The binder covers a surface of a 3CxxC-type domain-containing protein from leotiomyceta that centres on a helix bearing a tyrosine and several charged side chains. Neighbouring loops add exposed hydrophobic residues, and strands border the site.

Target sequence: MAKSKSHNPQGKAPQRKPKKTHSMFTDLHADVSKRLQLDGLTFVFHPQDDDRSCSQEYETFVMGRFECHNAQCRQEGWSSKKIAIVIRMYNTQRYNARVYHQRCRSCKQLSRPILDVESYIDRVTYRLKKWSGIEMEVLSYTGRTGDLPHASALCEGCKAGRCQNRRTGLY

Starting minibinder, 64 residues: MDEIEFESSNDAEMNAQFFIAFLRRQREANGSVAQDDLEAFRETFGGLPESVRAFADSLLSEFQ

This is the structural model for those sequences.
Amino acid sequence: MAKSKSHNPQGKAPQRKPKKTHSMFTDLHADVSKRLQLDGLTFVFHPQDDDRSCSQEYETFVMGRFECHNAQCRQEGWSSKKIAIVIRMYNTQRYNARVYHQRCRSCKQLSRPILDVESYIDRVTYRLKKWSGIEMEVLSYTGRTGDLPHASALCEGCKAGRCQNRRTGLY
Amino acid sequence: MDEIEFESSNDAEMNAQFFIAFLRRQREANGSVAQDDLEAFRETFGGLPESVRAFADSLLSEFQ
């Protein structure tokens, strides 16, 4: 609640005391849910952007781009590969993800990111699967390591014969 | 198994793979990958332990 001592408009106007420095992308839940079904997981989206009742949190980055919405500014936009995201789990089977906004380099106005959707889904589903006890190893993730030995064997050969546990002889 | 070391190494390598997937999508959409994106990749993984750096560098090699 604004104290009325400063005119920090909320929502559509700039310069509100409670400024939108972060938001959630609830519309991406359908995609996250679909990806999780591949591992037999079902999560419900937790609609409150609240960091006090979550049981787990994880900070990471997603990718996307921004537009400057200040009509007085000539900046068209910028890309970011380090858009901060906090993934949260609440009780069993509820989650959300807080995505932080960024400021235009020229005029400093806040802008909500236009996310690279796949990067969001990748990070959110990876974290939820890991919290659910599903193991995901990088080399074992090449997945069908047995199927990939033809490619994995080539990778180990390309590495001049010897590589650490990542090649473990699983061709 | 819950060795923090293994968990951290897997996270870094998985993030490198996710980042590479992003670069591939950018290449498909734009015909090329911006130099800033390649530099962001190097900056993200360049300060990590050597095994992770070597893995990340091997992934990046397709964008020469």

The binder's first helix supplies most of the starting interface, lying against target Arg123 and Tyr126 and reaching the loop residues Met63, Lys81 and Val138. Its second and third helices make smaller contacts with the target's loops. All structures and binding changes described here are computational predictions, not experimental observations. Each step is made on, and compared with, the working design, meaning the best variant up to that point.

The first step combines Asp36Ala, Asp37Tyr and Phe55Glu, and scores far below the starting design. In the second helix, Asp36 has no steady partner, whereas Asp37 forms a salt bridge with target Lys81. In the third, Phe55 rests on target Val138. The variant cannot be placed reliably on the target. Losing the charge pair and bringing a carboxylate to a hydrophobic contact are both plausible costs, but they cannot be separated. The changes are dropped.

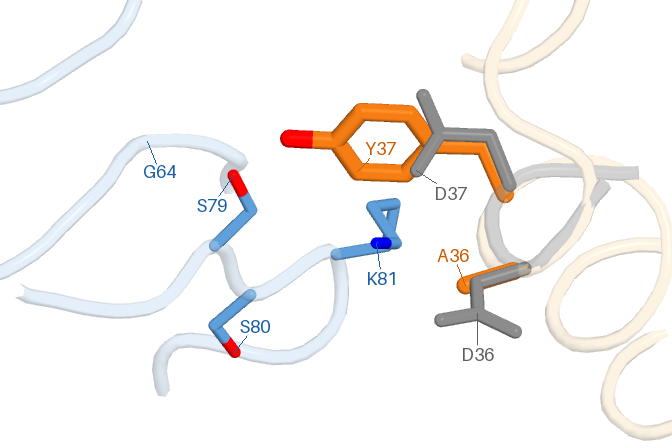
Asp37Tyr and Asp36Ala, overlaid on the earlier pose near target Ser79, Ser80 and Lys81, with old side chains in gray, new ones in orange and target residues in blue. Throughout, dashed lines are the polar contacts of just the one model drawn; only those that persist from model to model count as bonds in the text.

With Phe55Tyr alone, the binder is predicted to bind more tightly. In a shifted pose, the ring still meets target Val138, and the residue now also lies against target Leu139 and hydrogen-bonds to its backbone. Tyrosine probably suits this loop because it preserves the aromatic surface while offering a hydroxyl to an exposed peptide group. This variant becomes the working design.

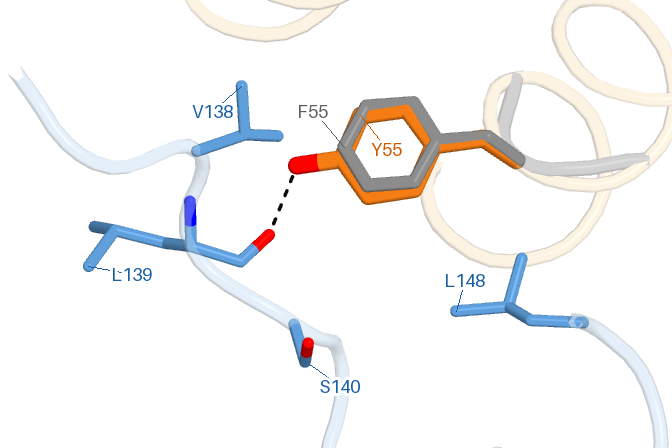
Phe55Tyr beside target Val138, Leu139 and Ser140, with the old binder overlaid on the new pose.

Together, Glu5Ile, Phe18Asp and Ser61Thr are expected to reduce affinity greatly. Loop residue Glu5 and third-helix Ser61 have little contact with the target, but Phe18, in the first helix, lies across target Asp122, Arg123 and Tyr126. No dependable pose emerges for the variant. Replacing that ring with a negative charge beside target Asp122 is the likeliest cause, although this step does not isolate it. None of the changes is kept.

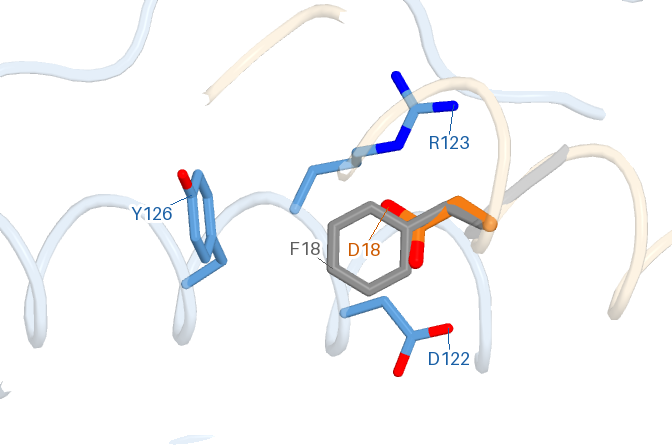
Phe18Asp, overlaid on the earlier pose, with target Asp122, Arg123 and Tyr126.

Phe22Trp, further along the first helix, makes the modelled interaction stronger. The indole touches the same target residues as the phenyl ring: Met63, Lys81 and Asp116. The pose adjusts, however, so that binder Asn10 gains a hydrogen bond to the backbone of target Met136, and binder Asp11 gains packing against target Tyr126. The benefit may come from the local fit or from this reseating of the helix. Trp22 is carried forward.

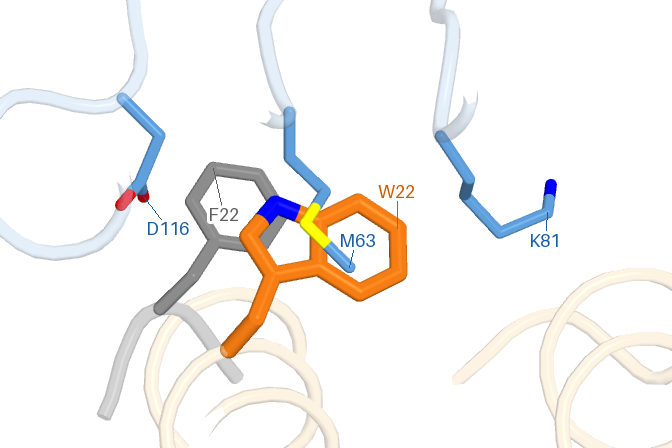
Phe22Trp among target Met63, Lys81 and Asp116.

Asp11Glu, near the start of the first helix, scores below the working design. Aspartate hydrogen-bonds to target Tyr126 and pairs with Lys130. Glutamate still touches both and reaches target Arg127 too, but its hydrogen bond goes to target Tyr58, and binder Glu7 loses its own salt bridge to Arg127 as the pose moves. The extra methylene seems to disturb a polar network that fits the shorter acid, so Asp11 stays.

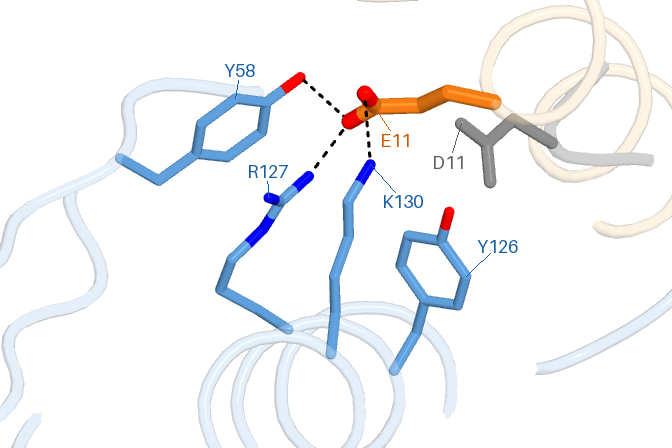
Asp11Glu with target Tyr58, Tyr126, Arg127 and Lys130.

The Ser8Leu variant is predicted to bind more weakly. Serine, in the loop before the first helix, only grazes target Lys130 and Ala153. With leucine the binder adopts a different pose, in which the new side chain merely brushes target Tyr141. Such light contacts explain little, though a bulky hydrophobic residue might alter the loop's preferred shape. Serine is retained.

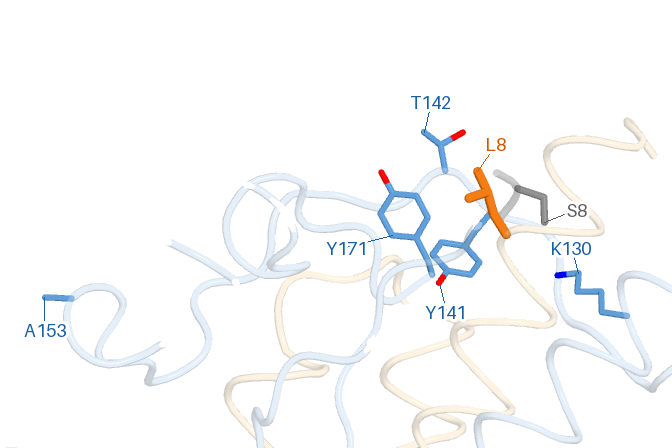
Ser8Leu with target Lys130, Tyr141 and Ala153.

Met14Ile is expected to enhance affinity. Methionine at this first-helix position sits between target Tyr126 and Val138. Isoleucine keeps both neighbours and, with a shift in pose, also meets target Met136. A branched, less flexible side chain plausibly fills this hydrophobic patch more snugly and gives up less freedom on binding. Ile14 joins the working design.

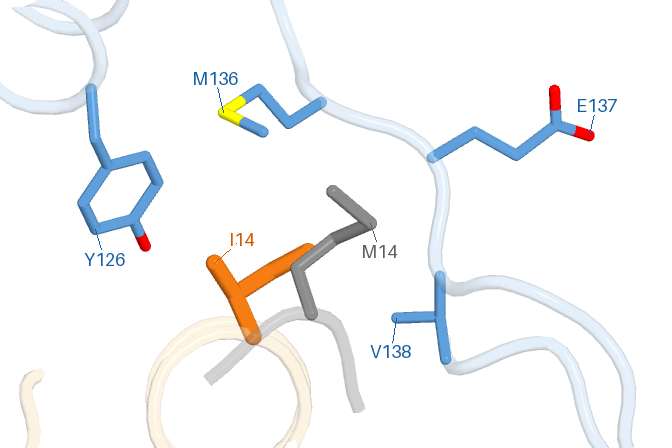
Met14Ile among target Tyr126, Met136 and Val138.

With Asn10Ser, the modelled interaction gets weaker. In the current working design, this first-helix asparagine lightly touches target Glu135, Met136 and Val138, while serine, in a shifted pose, skims only Val138. Shorter reach toward the loop may matter, but these contacts are too faint to settle the cause. The change is set aside.

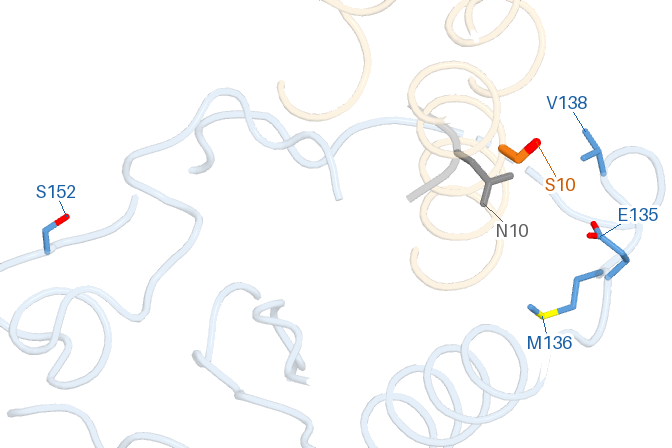
Asn10Ser near target Glu135, Met136 and Val138.

The next step combines Glu5Arg, Asn15Glu and Ser51Glu, and scores above the working design. Position 5 remains at the fringe of target Tyr58. In the first helix, Glu15 replaces asparagine's hydrogen bond to target Arg123 with a salt bridge, and in the third, Glu51 comes just within reach of target Cys158. The pose also shifts, adding packing of binder Met1 against target Thr60 and Phe61, and of binder Tyr55 against target Leu139. The new charge pair is an appealing explanation, but no single change can be credited. All three are carried forward.

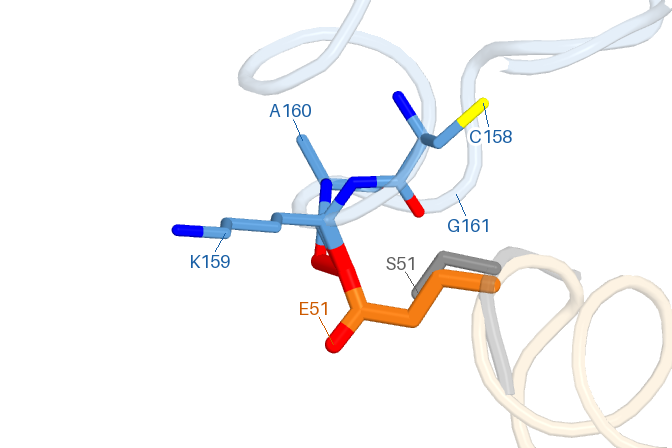
Ser51Glu near target Cys158 and Lys159, with the old binder overlaid on the new pose.

Ala54Leu leaves predicted affinity essentially unchanged. Neither side chain at this third-helix position makes a lasting contact with the target, so the added hydrophobic surface apparently goes unused. Elsewhere, binder Gln17 loses its packing against target Val138 without evident cost. The working design keeps alanine.

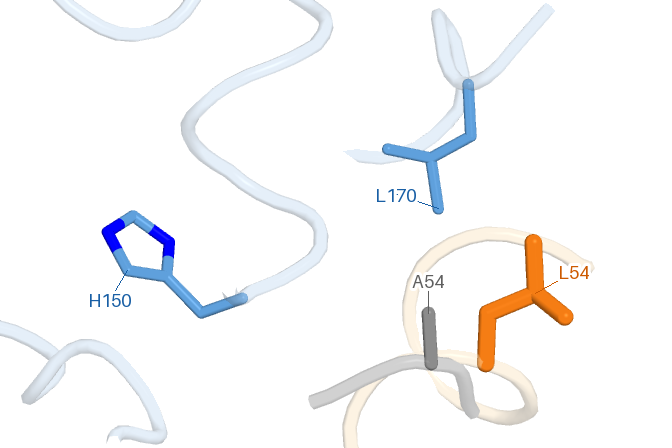
Ala54Leu with target His150 and Leu170.

Glu7Trp scores about level with the working design. The loop glutamate lies against target Tyr58 and forms salt bridges with Arg127 and Lys130. Tryptophan instead spreads over the target's strand at Tyr58, Thr60 and Phe61, hydrogen-bonding to Tyr58 and the backbone of Glu59. As the pose moves, binder Asp11 and Glu15 gain contacts with that strand, while binder Met1 loses its hold there. One set of interactions appears to be traded for another of similar worth, and Glu7 remains.

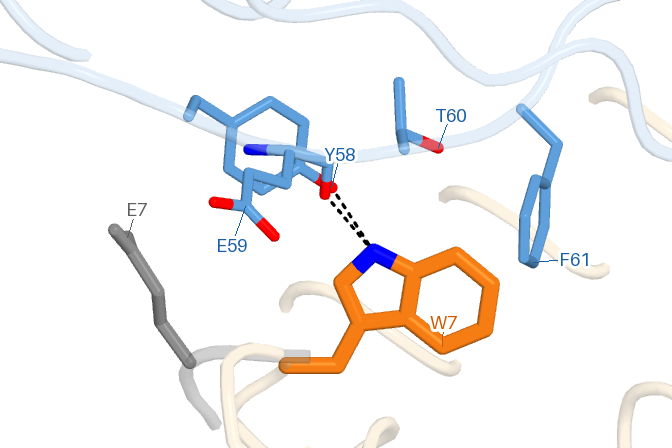
Glu7Trp along target Tyr58, Glu59, Thr60 and Phe61, with the old binder overlaid on the new pose.

Phe18Asn is expected to reduce affinity. Phenylalanine here spans target Asp122, Arg123, Tyr126 and Met136, of which asparagine retains only Asp122. The shifted pose brings binder Asp11 against target Lys130, but this does not compensate. Because the change is made alone, it points to a need for broad nonpolar coverage of the target's helix, which a small amide cannot provide. Phe18 is kept.

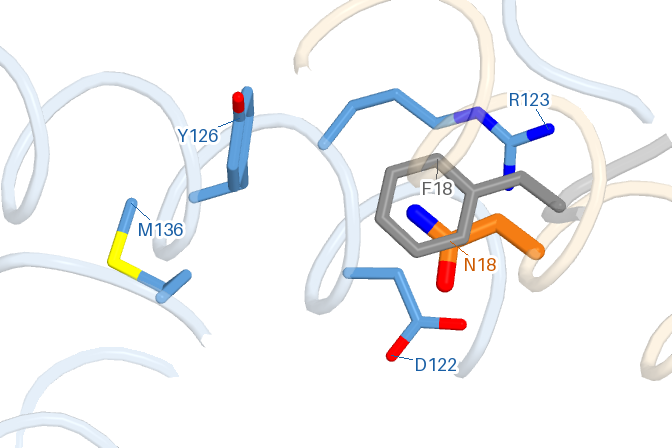
Phe18Asn with target Asp122, Arg123, Tyr126 and Met136.

With Ser58Tyr, in the third helix, the modelled interaction holds steady. Serine already rests against target Tyr141, and tyrosine keeps that contact while adding a hydrogen bond to the same residue's backbone. A bond to an exposed loop may do little more than replace one to water. The change is not adopted.

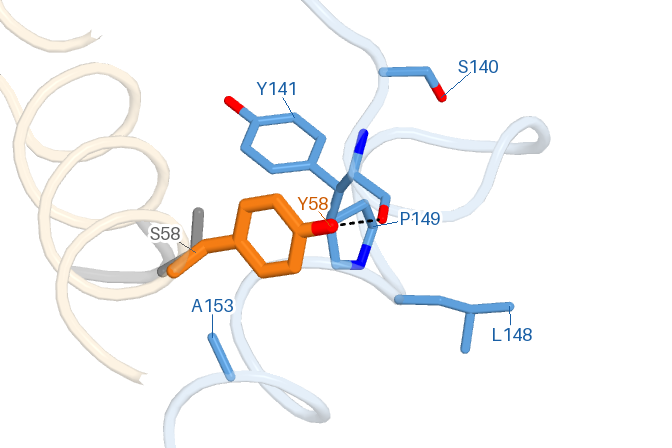
Ser58Tyr near target Ser140, Tyr141 and Leu148.

The Phe19Leu variant is predicted to bind about as tightly as the working design. Phenylalanine, in the first helix, touches target Met63 and Lys81, whereas leucine reaches only Met63. The pose shifts, and binder Gln17 and Ala40 lose their packing against target Val138 and Lys81, respectively. A hydrophobic contact with the methionine may be most of what this position needs. With no gain from leucine, Phe19 stays.

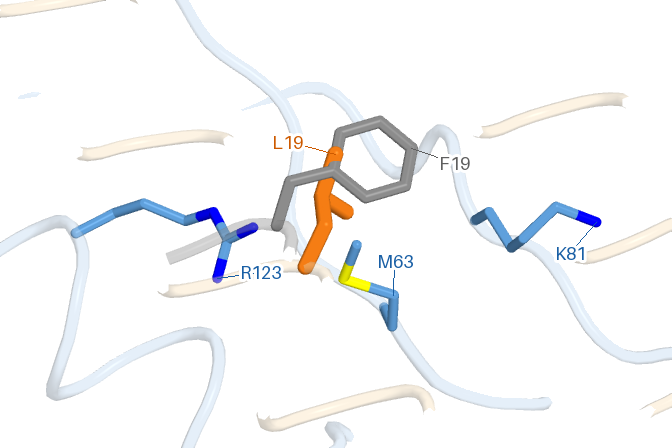
Phe19Leu with target Met63, Lys81 and Arg123.

Made together, Glu7Asp, Phe18Ser and Glu50Val score far below the working design. The first shortens the acid that pairs with target Arg127 and Lys130, the second removes the ring covering the target's helix, and the third alters a third-helix position with no steady partner. The variant has no reliable pose from which to read new contacts. The result with Phe18Asn makes loss of the ring a likely contributor, though the other changes may add to it. All are discarded.

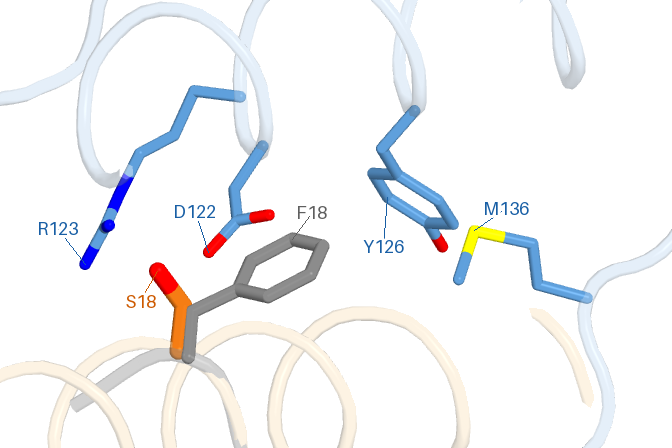
Phe18Ser, overlaid on the earlier pose, with target Asp122, Arg123, Tyr126 and Met136.

Trp22Tyr is expected to have little effect on affinity. Tyrosine meets target Met63, Lys81 and Asp116 as tryptophan does, although the pose moves and binder Gln17 slips off target Val138. Both rings extend further than phenylalanine and carry a polar group, and either feature might suit this partly charged patch. The contacts do not distinguish these possibilities. Trp22 remains in place.

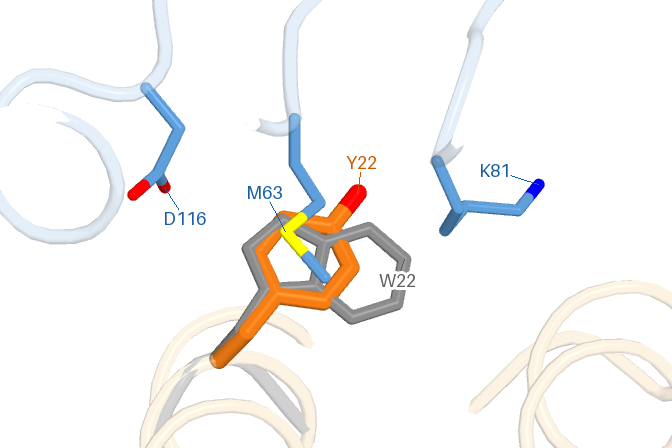
Trp22Tyr among target Met63, Lys81 and Asp116.

With Phe18Gln, the modelled interaction gets much weaker. Glutamine touches target Asp122 and hydrogen-bonds to its backbone and to Arg123, but gives up the ring's packing against Arg123, Tyr126 and Met136. In the shifted pose, binder Asp11 and Glu15 gain contacts, while Ile14 loses its packing with target Met136, as does Tyr55 with target Leu139. New hydrogen bonds appear to be a poor exchange for nonpolar contact at the centre of the site. Phenylalanine is retained.

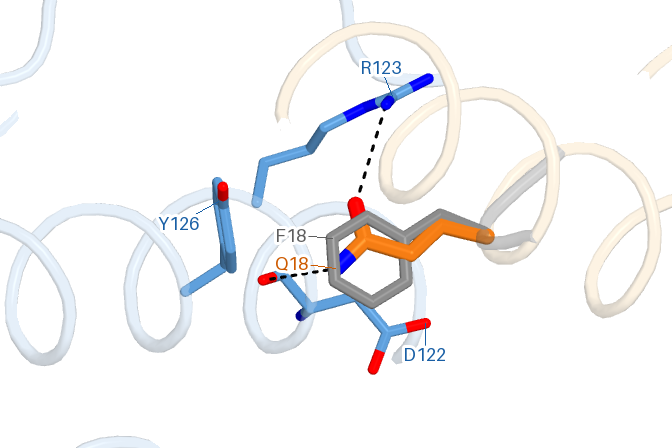
Phe18Gln with target Asp122, Arg123 and Tyr126, with the old binder overlaid on the new pose.

Glu3Gln scores on a par with the working design. Both side chains, in the binder's N-terminal loop, only brush target Phe61. The pose shifts, but the charge at this peripheral position seems to matter little, and the change is not taken up.

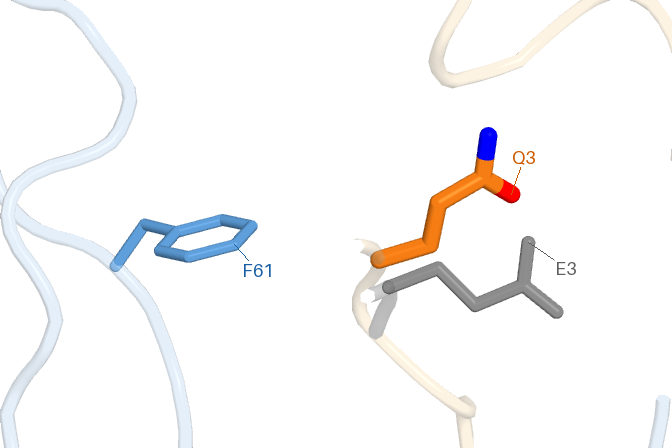
Glu3Gln beside target Phe61.

The best design overall carries Glu5Arg, Met14Ile, Asn15Glu, Phe22Trp, Ser51Glu and Phe55Tyr. It scores far above the starting design, and its interface is predicted with confidence.

Its sequence: MDEIRFESSNDAEIEAQFFIAWLRRQREANGSVAQDDLEAFRETFGGLPEEVRAYADSLLSEFQ

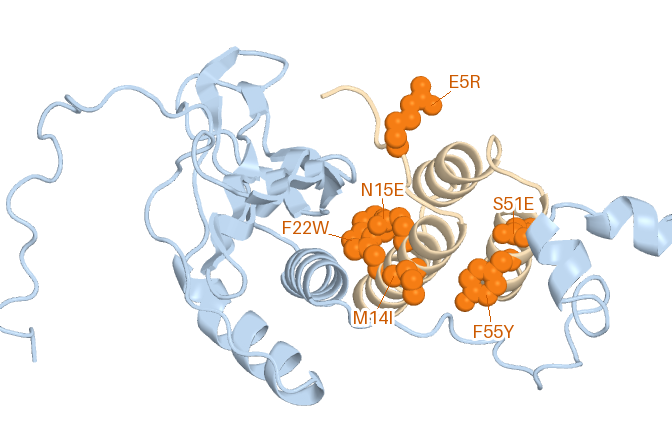
The whole final complex, with the target in pale blue, the binder in pale orange and side chains that differ from the start as orange spheres.

Against this target, the predictions favor a first helix with a hydrophobic centre: Phe18 across target Asp122, Arg123, Tyr126 and Met136, and branched Ile14 among target Tyr126, Met136 and Val138. Toward target Met63 and Lys81, position 22 is best served by tryptophan or tyrosine, while position 19 accepts phenylalanine or leucine. From the third helix, tyrosine at 55 combines packing against target Val138 and Leu139 with a backbone hydrogen bond.

Around this centre, the favored design matches the target's charges. Binder Asp11 and Glu7 face target Arg127 and Lys130, though tryptophan at 7 does about as well by using the nearby strand. Binder Glu15, Arg25 and Asp37 pair with target Arg123, Asp116 and Lys81, respectively, but their separate contributions are untested. The predictions argue most strongly against a polar residue at 18, and also against glutamate at 11, serine at 10 and leucine at 8. Extra bulk at 54 or 58 brings no expected gain, and added hydrogen bonds look useful only where the central packing is preserved.